Target, a phage tail assembly chaperone-like domain from Desulfovibrio: MAARASRLRAARDALLAATDKFMLADYPISSAELVEVKSYRQMLRDLPAQEGAPFDGGGDDTPWPAIPQL

Starting binder, a nanobody: QVQLQESGGGLVQAGGSLRLSCAASGRTLSYAAMGWFRQAPGKEREFVAAINLIIGSTKYVDSVKGRFTISRDNSKNTVYLEMNSLKPEDTAVYYCGARRTPGRGLLEPDTYDYWGQGTQVTVSS

Predicted structure:
Amino acid sequence: MAARASRLRAARDALLAATDKFMLADYPISSAELVEVKSYRQMLRDLPAQEGAPFDGGGDDTPWPAIPQL
Amino acid sequence: QVQLQESGGGLVQAGGSLRLSCAASGRTLSYAAMGWFRQAPGKEREFVAAINLIIGSTKYVDSVKGRFTISRDNSKNTVYLEMNSLKPEDTAVYYCGARRTPGRGLLEPDTYDYWGQGTQVTVSS
């Protein structure tokens, strides 16, 4: 339980970090794409508090939100 | 848009080795999972190997375990298939597929969101 929760949060944090560049004010991204990225980031932040968390700690049984395609 | 490009195929003698690459292009984030499938003439596309790109776990079809290795280079959005001890029955067009989510069904081609055009691997006896 504790190891799975730590693994889930670490994987989730890595995915958030990969999207940080899209939040820069001068990044060339459309308004529609930015809405998708913000929604994705919010779902990532909420994941460890979801019912059933930490699932399998980030693996195939973890309900990861779909990565936006930009 | 997202494009996947396989490379590294070719003709090799039985017992030989090849390294396949699958590179993503575009301004995409990483994919959640990538897989290698193969298709021989007159047969359906068969699962070979897959990797969950979020946590790094891998899966293989039994016939390639110990001979093939799937790996990744996240900084370049590239996945590799190292193929050793090749046999004539490994002859096929090899396709790289990618998914926006991991999850169950990594072995099933219908669950993949994107596909490359394929690279031919021919193993002569």
């Amino acid at each position: 339980m504790a190891a799975r929760a730590s693994r889930l949060r670490a994987a989730r944090d890595a995915l958030l970090a990969a999207t940080d560049k899209f939040m820069l004010a001068d990044y060339p991204i459309s308004s529609a794409e930015l809405v998708e990225v913000k929604s994705y980031r919010q779902m990532l932040r909420d994941l460890p508090a979801q019912e059933g968390a930490p699932f399998d700690g980030g693996g195939d049984d973890t309900p990861w939100p779909a990565i936006p395609q930009l | 848009q997202v494009q996947l490009q396989e490379s590294g195929g070719g003709l090799v003698q039985a017992g030989g080795s090849l390294r396949l690459s699958c590179a993503a292009s575009g301004r995409t984030l990483s994919y959640a999972a990538m897989g290698w499938f193969r298709q021989a003439p007159g047969k359906e596309r068969e699962f070979v190997a897959a990797i969950n790109l979020i946590i790094g776990s891998t899966k293989y079809v039994d016939s390639v375990k110990g001979r093939f290795t799937i790996s990744r280079d996240n900084s370049k959005n590239t996945v590799y298939l190292e193929m050793n001890s090749l046999k004539p029955e490994d002859t096929a067009v090899y396709y790289c597929g990618a998914r926006r989510t991991p999850g169950r069904g990594l072995l099933e081609p219908d669950t993949y969101d994107y596909w490359g055009q394929g690279t031919q691997v021919t193993v002569s006896s």

The site combines a helical face of the target (Ala11, Leu15, Ala18, Thr19, Phe22) with its loop from Gly57 to Leu70, which is acidic at Asp60 and Asp61 and largely nonpolar from Pro63 to Pro68. All structures and binding effects here are computed, not measured. Numbering runs sequentially along each chain, without an antibody scheme. Mutations are always in the binder, and the parent sequence is the best design so far.

## Mutant 1: CDR1

Is it true that arginine 27 to methionine, with serine 30 to glycine, weakens binding?

Prediction: No, binding is stronger. Arg27 reaches the target's Pro28 backbone and forms a salt bridge with its Glu33, whereas Met27 lies against target Ile67 and Gln69. Position 30 only grazes Ile67 either way. A flexible, nonpolar side chain plausibly suits this end of the loop, though the two mutations cannot be credited separately. Both enter the parent sequence.

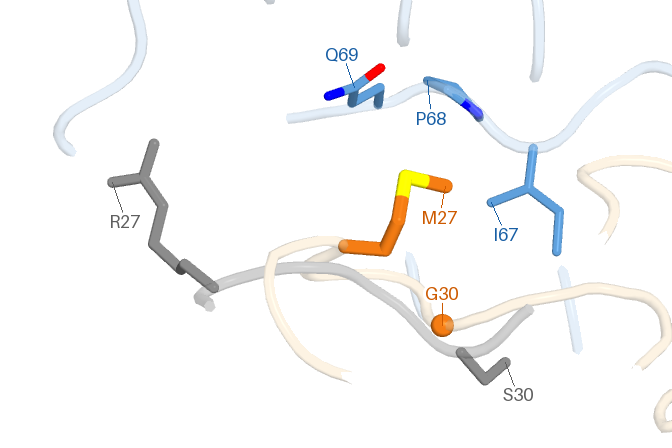
Arginine 27 to methionine and serine 30 to glycine near target Ile67, Pro68 and Gln69, with old side chains gray, new ones orange and target residues blue. The close-ups each come from a single predicted structure, whose polar contacts are dashed; the text follows the consensus of the predictions, so the two can differ.

## Mutant 2: CDR3

Do proline 102 to glutamate and glycine 103 to leucine make a weaker or stronger partner?

Prediction: Weaker, it appears. Pro102 rests on target Trp64, which Glu102 hardly reaches, while Leu103 presses against target Asp60. Neither a negative charge nor a greasy side chain seems well matched to this acidic stretch. The parent sequence stays.

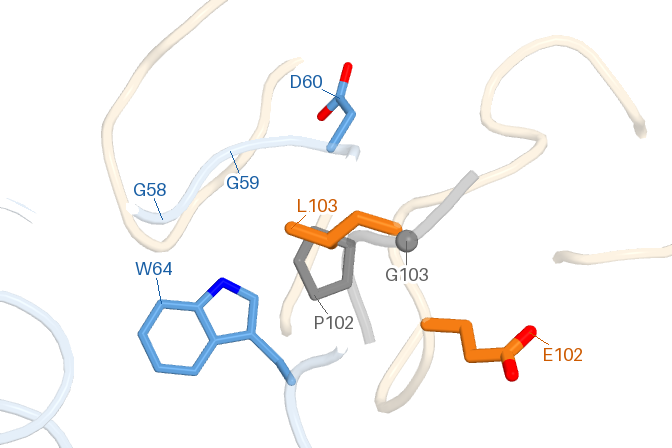
Proline 102 to glutamate and glycine 103 to leucine beside target Asp60 and Trp64.

## Mutant 3: CDR1 and CDR3

What happens to binding with leucine 29 to tryptophan and tyrosine 114 to leucine?

Prediction: It likely falls sharply. In the parent sequence, Leu29 nestles among target Ala18, Thr19, Phe22, Ile67, Pro68 and Leu70, and Tyr114 hydrogen-bonds to target Gln69. The mutant cannot be placed reliably, so its contacts are unknown. Tryptophan may be too large for that pocket. Neither mutation is kept.

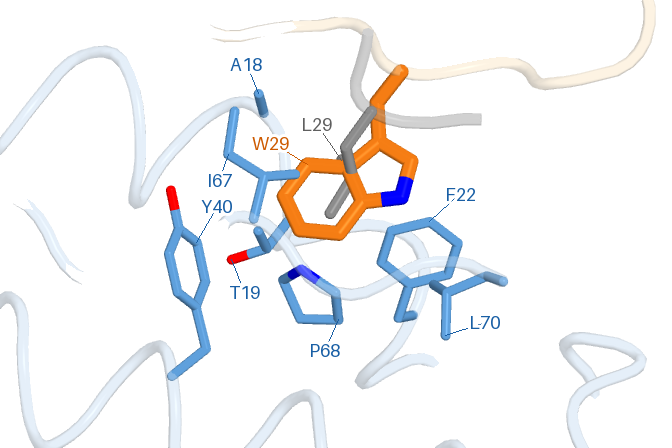
Leucine 29 to tryptophan, with target Ala18, Thr19, Phe22, Ile67, Pro68 and Leu70.

## Mutant 4: CDR1 and CDR3

Are glycine 30 to alanine and threonine 101 to histidine an improvement?

Prediction: No, a large step backward, and both are dropped. Ala30 still brushes target Ile67, and His101 sits on target Ala66 as threonine does. Elsewhere, binder Met27 loses its contacts and Leu29 loses target Leu70. Added bulk may shift CDR1, but the mutated residues' own contacts explain little.

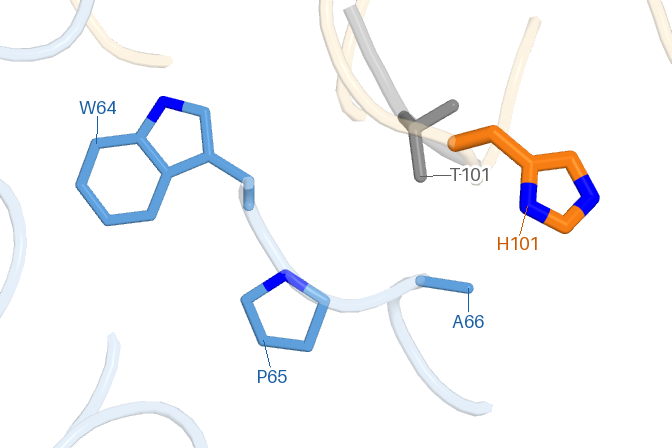
Threonine 101 to histidine beside target Trp64, Pro65 and Ala66.

## Mutant 5: CDR1 and CDR3

What is the expected effect of glycine 26 to glutamate with threonine 101 to asparagine?

Prediction: Essentially none, so the parent sequence stands. Gly26 skims target Leu70, and Glu26 finds no lasting partner. Asn101 keeps target Ala66 and adds a hydrogen bond to the Ile67 backbone. That gain may offset the packing lost by binder Met27 and Ile54.

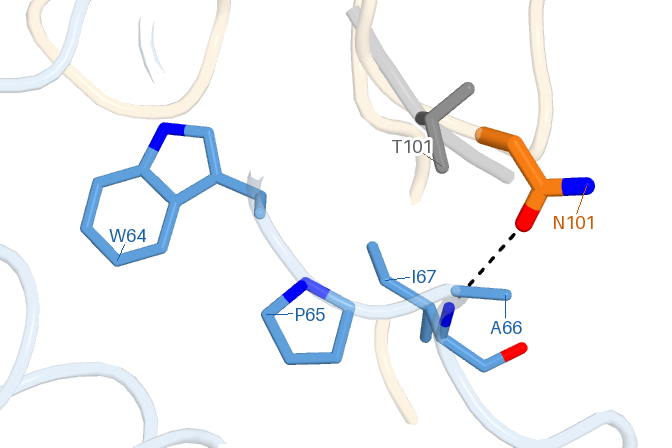
Threonine 101 to asparagine beside target Trp64 through Ile67.

## Mutant 6: CDR1 and CDR2

Before I order methionine 27 to histidine with asparagine 52 to histidine, do they hurt binding?

Prediction: Yes, binding suffers. His27 gives up methionine's packing and only grazes target Gln69 and Leu70. His52 loses asparagine's hydrogen bond to target Asp60. The rigid rings seem to fit less well than the side chains they replace, and neither is kept.

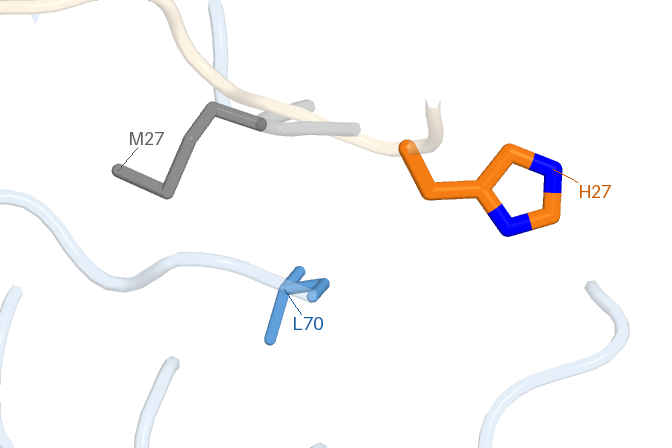
Methionine 27 to histidine near target Leu70.

## Mutant 7: CDR1 and CDR2

Is my colleague right that threonine 28 to isoleucine, with isoleucine 55 to aspartate, binds more poorly than the parent sequence?

Prediction: Yes, and the pair is discarded. Position 28 moves from target Phe22 to Leu70. Ile55 covers target Gly58 and Gly59, but Asp55 scarcely meets Gly59, and neighbouring Ile54 loses target Leu15. Glycines expose flat backbone that a nonpolar side chain probably covers better than a carboxylate does.

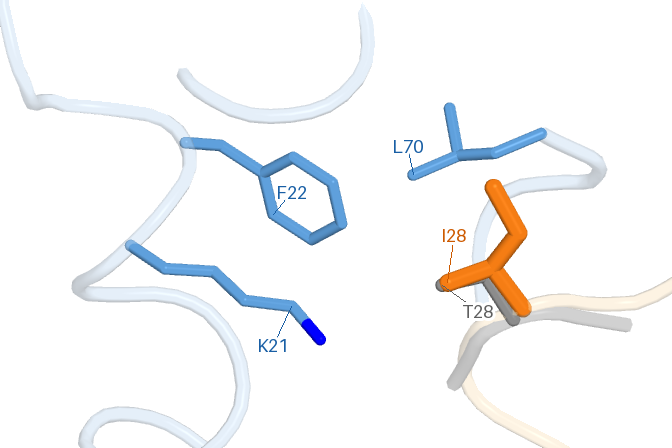
Threonine 28 to isoleucine near target Lys21, Phe22 and Leu70.

## Mutant 8: CDR1 and CDR3

Is the mutant with glycine 26 to asparagine and leucine 106 to arginine a weaker or stronger partner?

Prediction: Apparently neither, so it is not adopted. Asn26 makes no stable contact. Arg106 forms a salt bridge with target Asp60, which leucine hardly touches, but binder Arg104 loses its backbone hydrogen bond to that same aspartate. One polar contact may simply be replacing another.

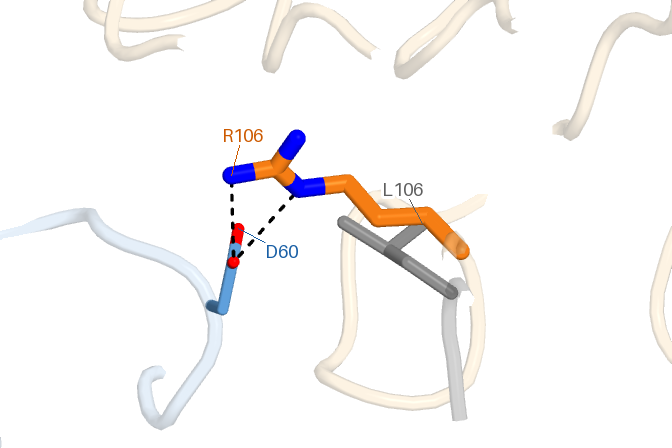
Leucine 106 to arginine beside target Asp60.

## Mutant 9: CDR3

What happens to binding with arginine 100 to tyrosine and tyrosine 114 to leucine?

Prediction: It likely goes down. Tyr100 keeps the backbone pairing with target Ile67 and leans on Gln69, but lacks arginine's additional hydrogen bond to Ile67 and its packing on Ala66. Leu114 cannot hydrogen-bond to Gln69 as tyrosine does. These polar losses could account for the decline. The parent sequence is unchanged.

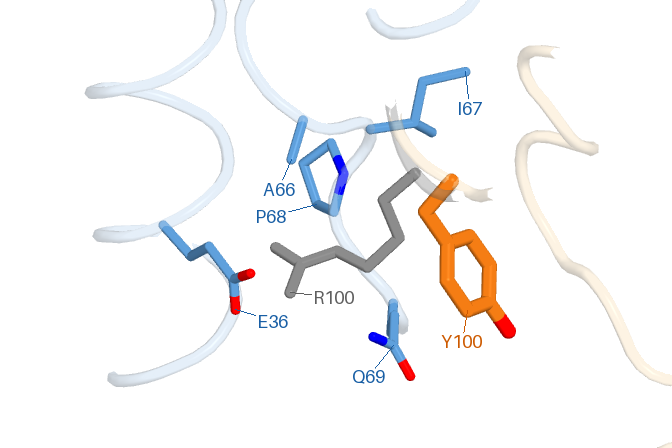
Arginine 100 to tyrosine near target Glu36 and Ala66 through Gln69.

## Mutant 10: CDR1 and CDR2

Do methionine 27 to arginine and isoleucine 55 to glycine improve on the parent sequence?

Prediction: No, they are a major setback and are rejected. Arg27 returns to target Pro28 and Glu33, leaving Ile67 and Gln69. Gly55 has no side chain to cover target Gly58 and Gly59. Binder Leu29, Arg100 and Thr101 also lose contacts, so the restored salt bridge seems poor compensation.

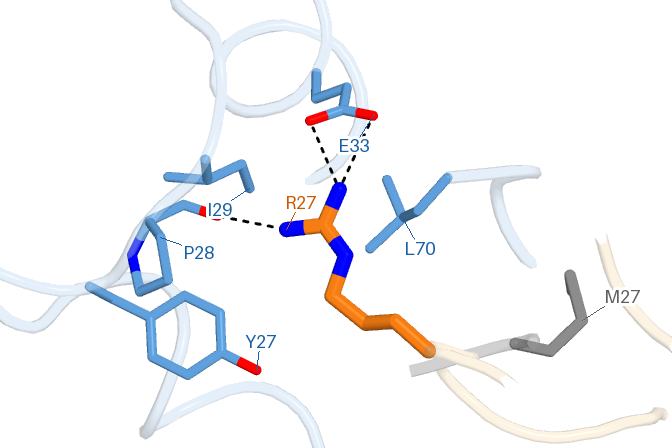
Methionine 27 to arginine near target Pro28, Glu33 and Leu70.

## Mutant 11: CDR1 and CDR2

In short, what should I expect from tyrosine 31 to leucine with isoleucine 55 to phenylalanine?

Prediction: Greatly diminished binding, so neither is retained. Position 31 trades a faint touch on target Ile67 for one on Gln69. Phe55 keeps both target glycines and adds Ala11, yet binder Met27 loses its packing and Leu29 loses target Leu70. Either mutation might be unsettling CDR1.

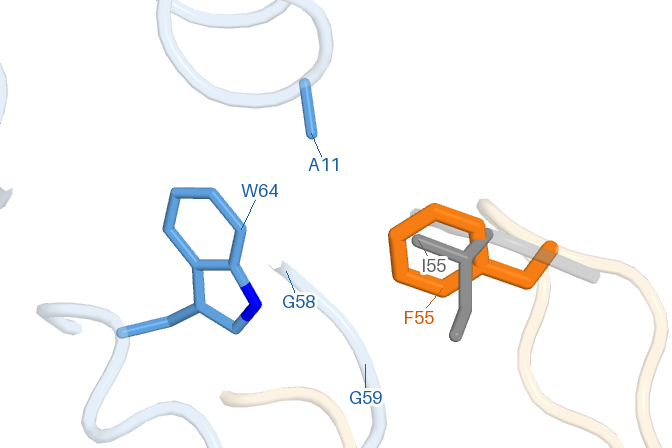
Isoleucine 55 to phenylalanine among target Ala11, Gly58, Gly59 and Trp64.

## Mutant 12: CDR1

Does tyrosine 31 to histidine hurt binding?

Prediction: No, it actually helps, and His31 joins the parent sequence. Both rings merely brush target Ile67, so the contacts do not explain the gain.

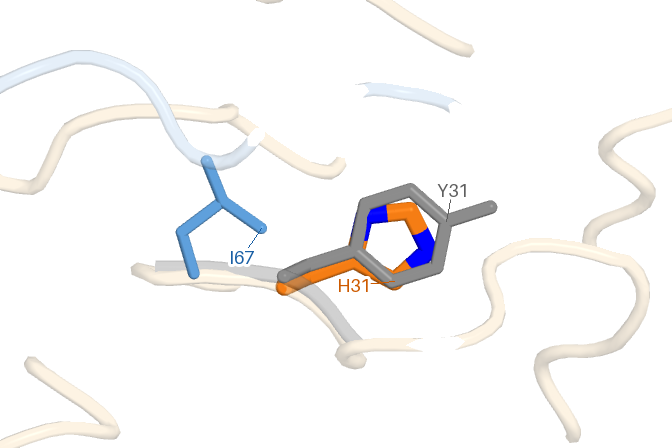
Tyrosine 31 to histidine near target Ile67.

## Mutant 13: CDR2 and CDR3

Is it true that isoleucine 54 to valine, with tyrosine 114 to arginine, lowers affinity?

Prediction: Yes, by a wide margin. Val54 still meets target Leu15 and Trp64, though with one carbon fewer. Arg114 keeps the hydrogen bond to target Gln69 but loses the ring's packing, and binder Val2 and Met27 leave Gln69 too. Close packing at either position may matter. Both mutations are set aside.

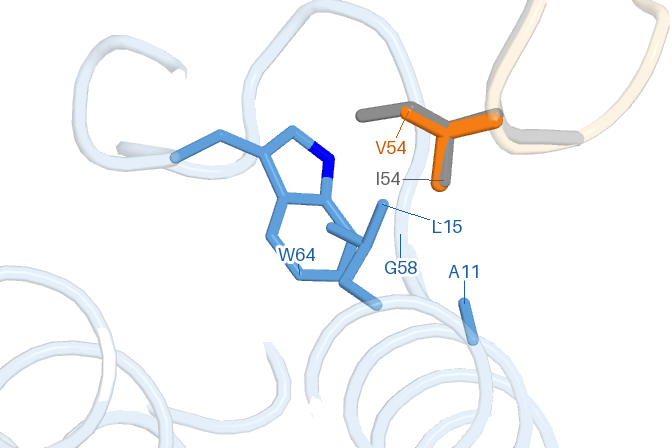
Isoleucine 54 to valine among target Ala11, Leu15, Gly58 and Trp64.

## Mutant 14: CDR3

Do proline 102 to alanine and glycine 103 to histidine give a weaker or stronger partner?

Prediction: Stronger, it appears. Ala102 gives up proline's packing on target Trp64, but His103 spreads over target Asp61, Thr62 and Pro63, where glycine offers no side chain. Binder Thr101 exchanges its Ala66 contact for a hydrogen bond to the target's Trp64 backbone, and Asn52 switches from target Asp60 to the Gly58 backbone. Removing proline may let the loop settle with its new polar ring against the target. The pair is carried forward.

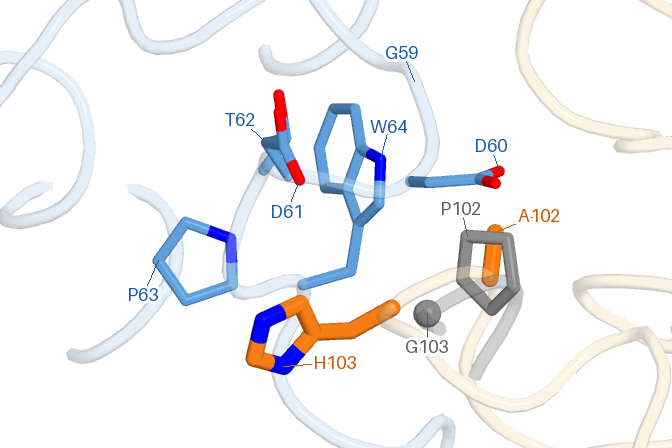
Proline 102 to alanine and glycine 103 to histidine along target Gly59 through Trp64.

## Mutant 15: CDR2

What does asparagine 52 to aspartate do to binding?

Prediction: It likely lowers it. Asn52 hydrogen-bonds to the backbone of target Gly58, while Asp52 only skims Gly58 and Gly59. Aspartate has nearly the same shape but no amide donor, and brings negative charge to an acidic loop, which probably explains the loss. Asn52 stays.

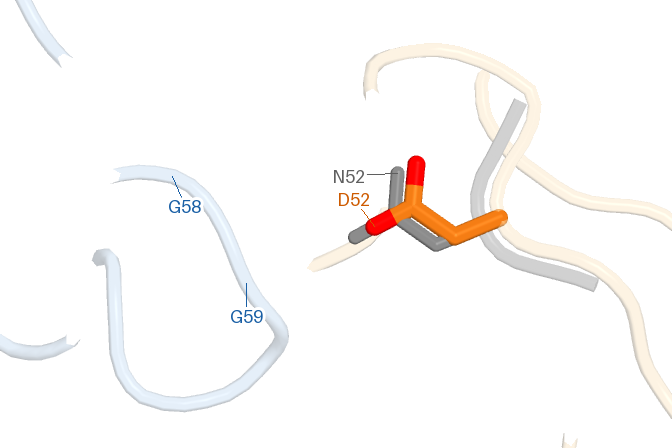
Asparagine 52 to aspartate beside target Gly58 and Gly59.

## Mutant 16: CDR2 and CDR3

Are isoleucine 55 to glycine and histidine 103 to glycine an improvement?

Prediction: No, a long step backward. Gly55 hardly reaches target Gly58, and Gly103 abandons target Asp61, Thr62 and Pro63. Binder Asn52, Thr101 and Arg104 lose their hydrogen bonds to the target backbone. New bonds from Asn52 and Ser57 to target Asp60 apparently cannot make up for this. The parent sequence holds.

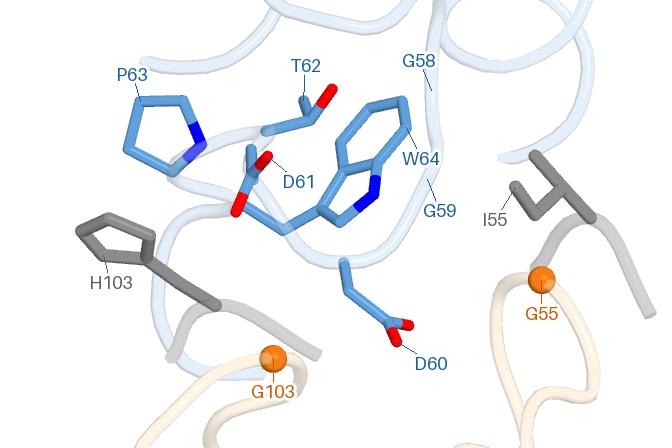
Isoleucine 55 to glycine and histidine 103 to glycine along target Gly58 through Trp64.

## Mutant 17: CDR1 and CDR2

What is the expected effect of methionine 27 to arginine and isoleucine 55 to glycine in the current parent sequence?

Prediction: Much weaker binding, as before. Arg27 again swaps target Ile67 and Gln69 for Pro28 and Glu33, and Gly55 uncovers target Gly58. Binder Leu29 again loses target Ala18. The intervening mutations do not seem to replace this packing, and the pair is left out.

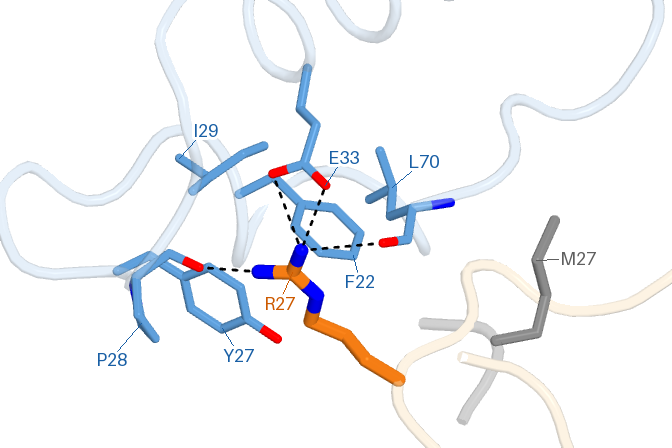
Methionine 27 to arginine near target Phe22, Pro28, Glu33 and Leu70.

## Mutant 18: CDR3

Before alanine 102 to lysine goes on the order sheet, does it harm binding?

Prediction: Yes, severely. Ala102 sits lightly against target Gly59, Asp60 and Trp64, whereas Lys102 holds no steady contact despite the nearby aspartates. Binder Ala32 loses target Ile67, and Tyr114 no longer packs against Gln69. A long, charged side chain may fit this turn poorly, though the contacts only partly explain the drop. Ala102 stays.

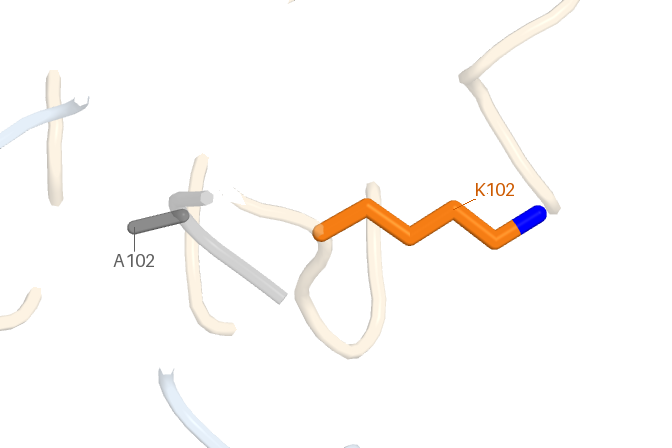
Alanine 102 to lysine, with no target residue close enough to be drawn.

## What the target wants

The best design is mutant 14, carrying Met27, Gly30, His31, Ala102 and His103. It is predicted to bind far better than the start, with a confidently modelled interface.

Final sequence: QVQLQESGGGLVQAGGSLRLSCAASGMTLGHAAMGWFRQAPGKEREFVAAINLIIGSTKYVDSVKGRFTISRDNSKNTVYLEMNSLKPEDTAVYYCGARRTAHRGLLEPDTYDYWGQGTQVTVSS

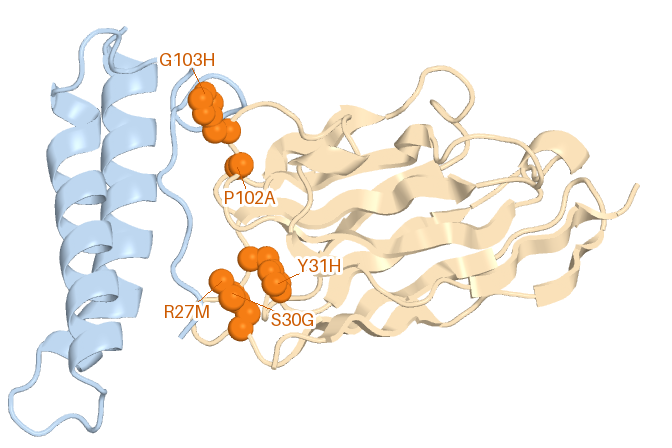
The final complex, with the target pale blue, the binder pale orange and side chains that differ from the start as orange spheres.

The predictions favor moderately sized nonpolar side chains at the core of the binder's interface: Leu29 between the target's helix and loop, Met27 on target Ile67 and Gln69, Ile54 on Leu15 and Trp64, and Ile55 on Gly58. Along the target's loop they favor hydrogen bonds to its backbone, made by binder Asn52, Arg100, Thr101 and Arg104. A small residue at 102 with histidine at 103 suits the target's Asp61 to Pro63 stretch, and Tyr114 offers target Gln69 both a ring and a hydrogen bond.

Single mutations support histidine over tyrosine at binder position 31, and argue against aspartate at 52 and lysine at 102. With less certainty, since these come from paired mutations, the predictions disfavor tryptophan at 29, arginine or histidine at 27, and glycine, aspartate or phenylalanine at 55. They give no reason to sacrifice packing or backbone hydrogen bonds for an extra salt bridge.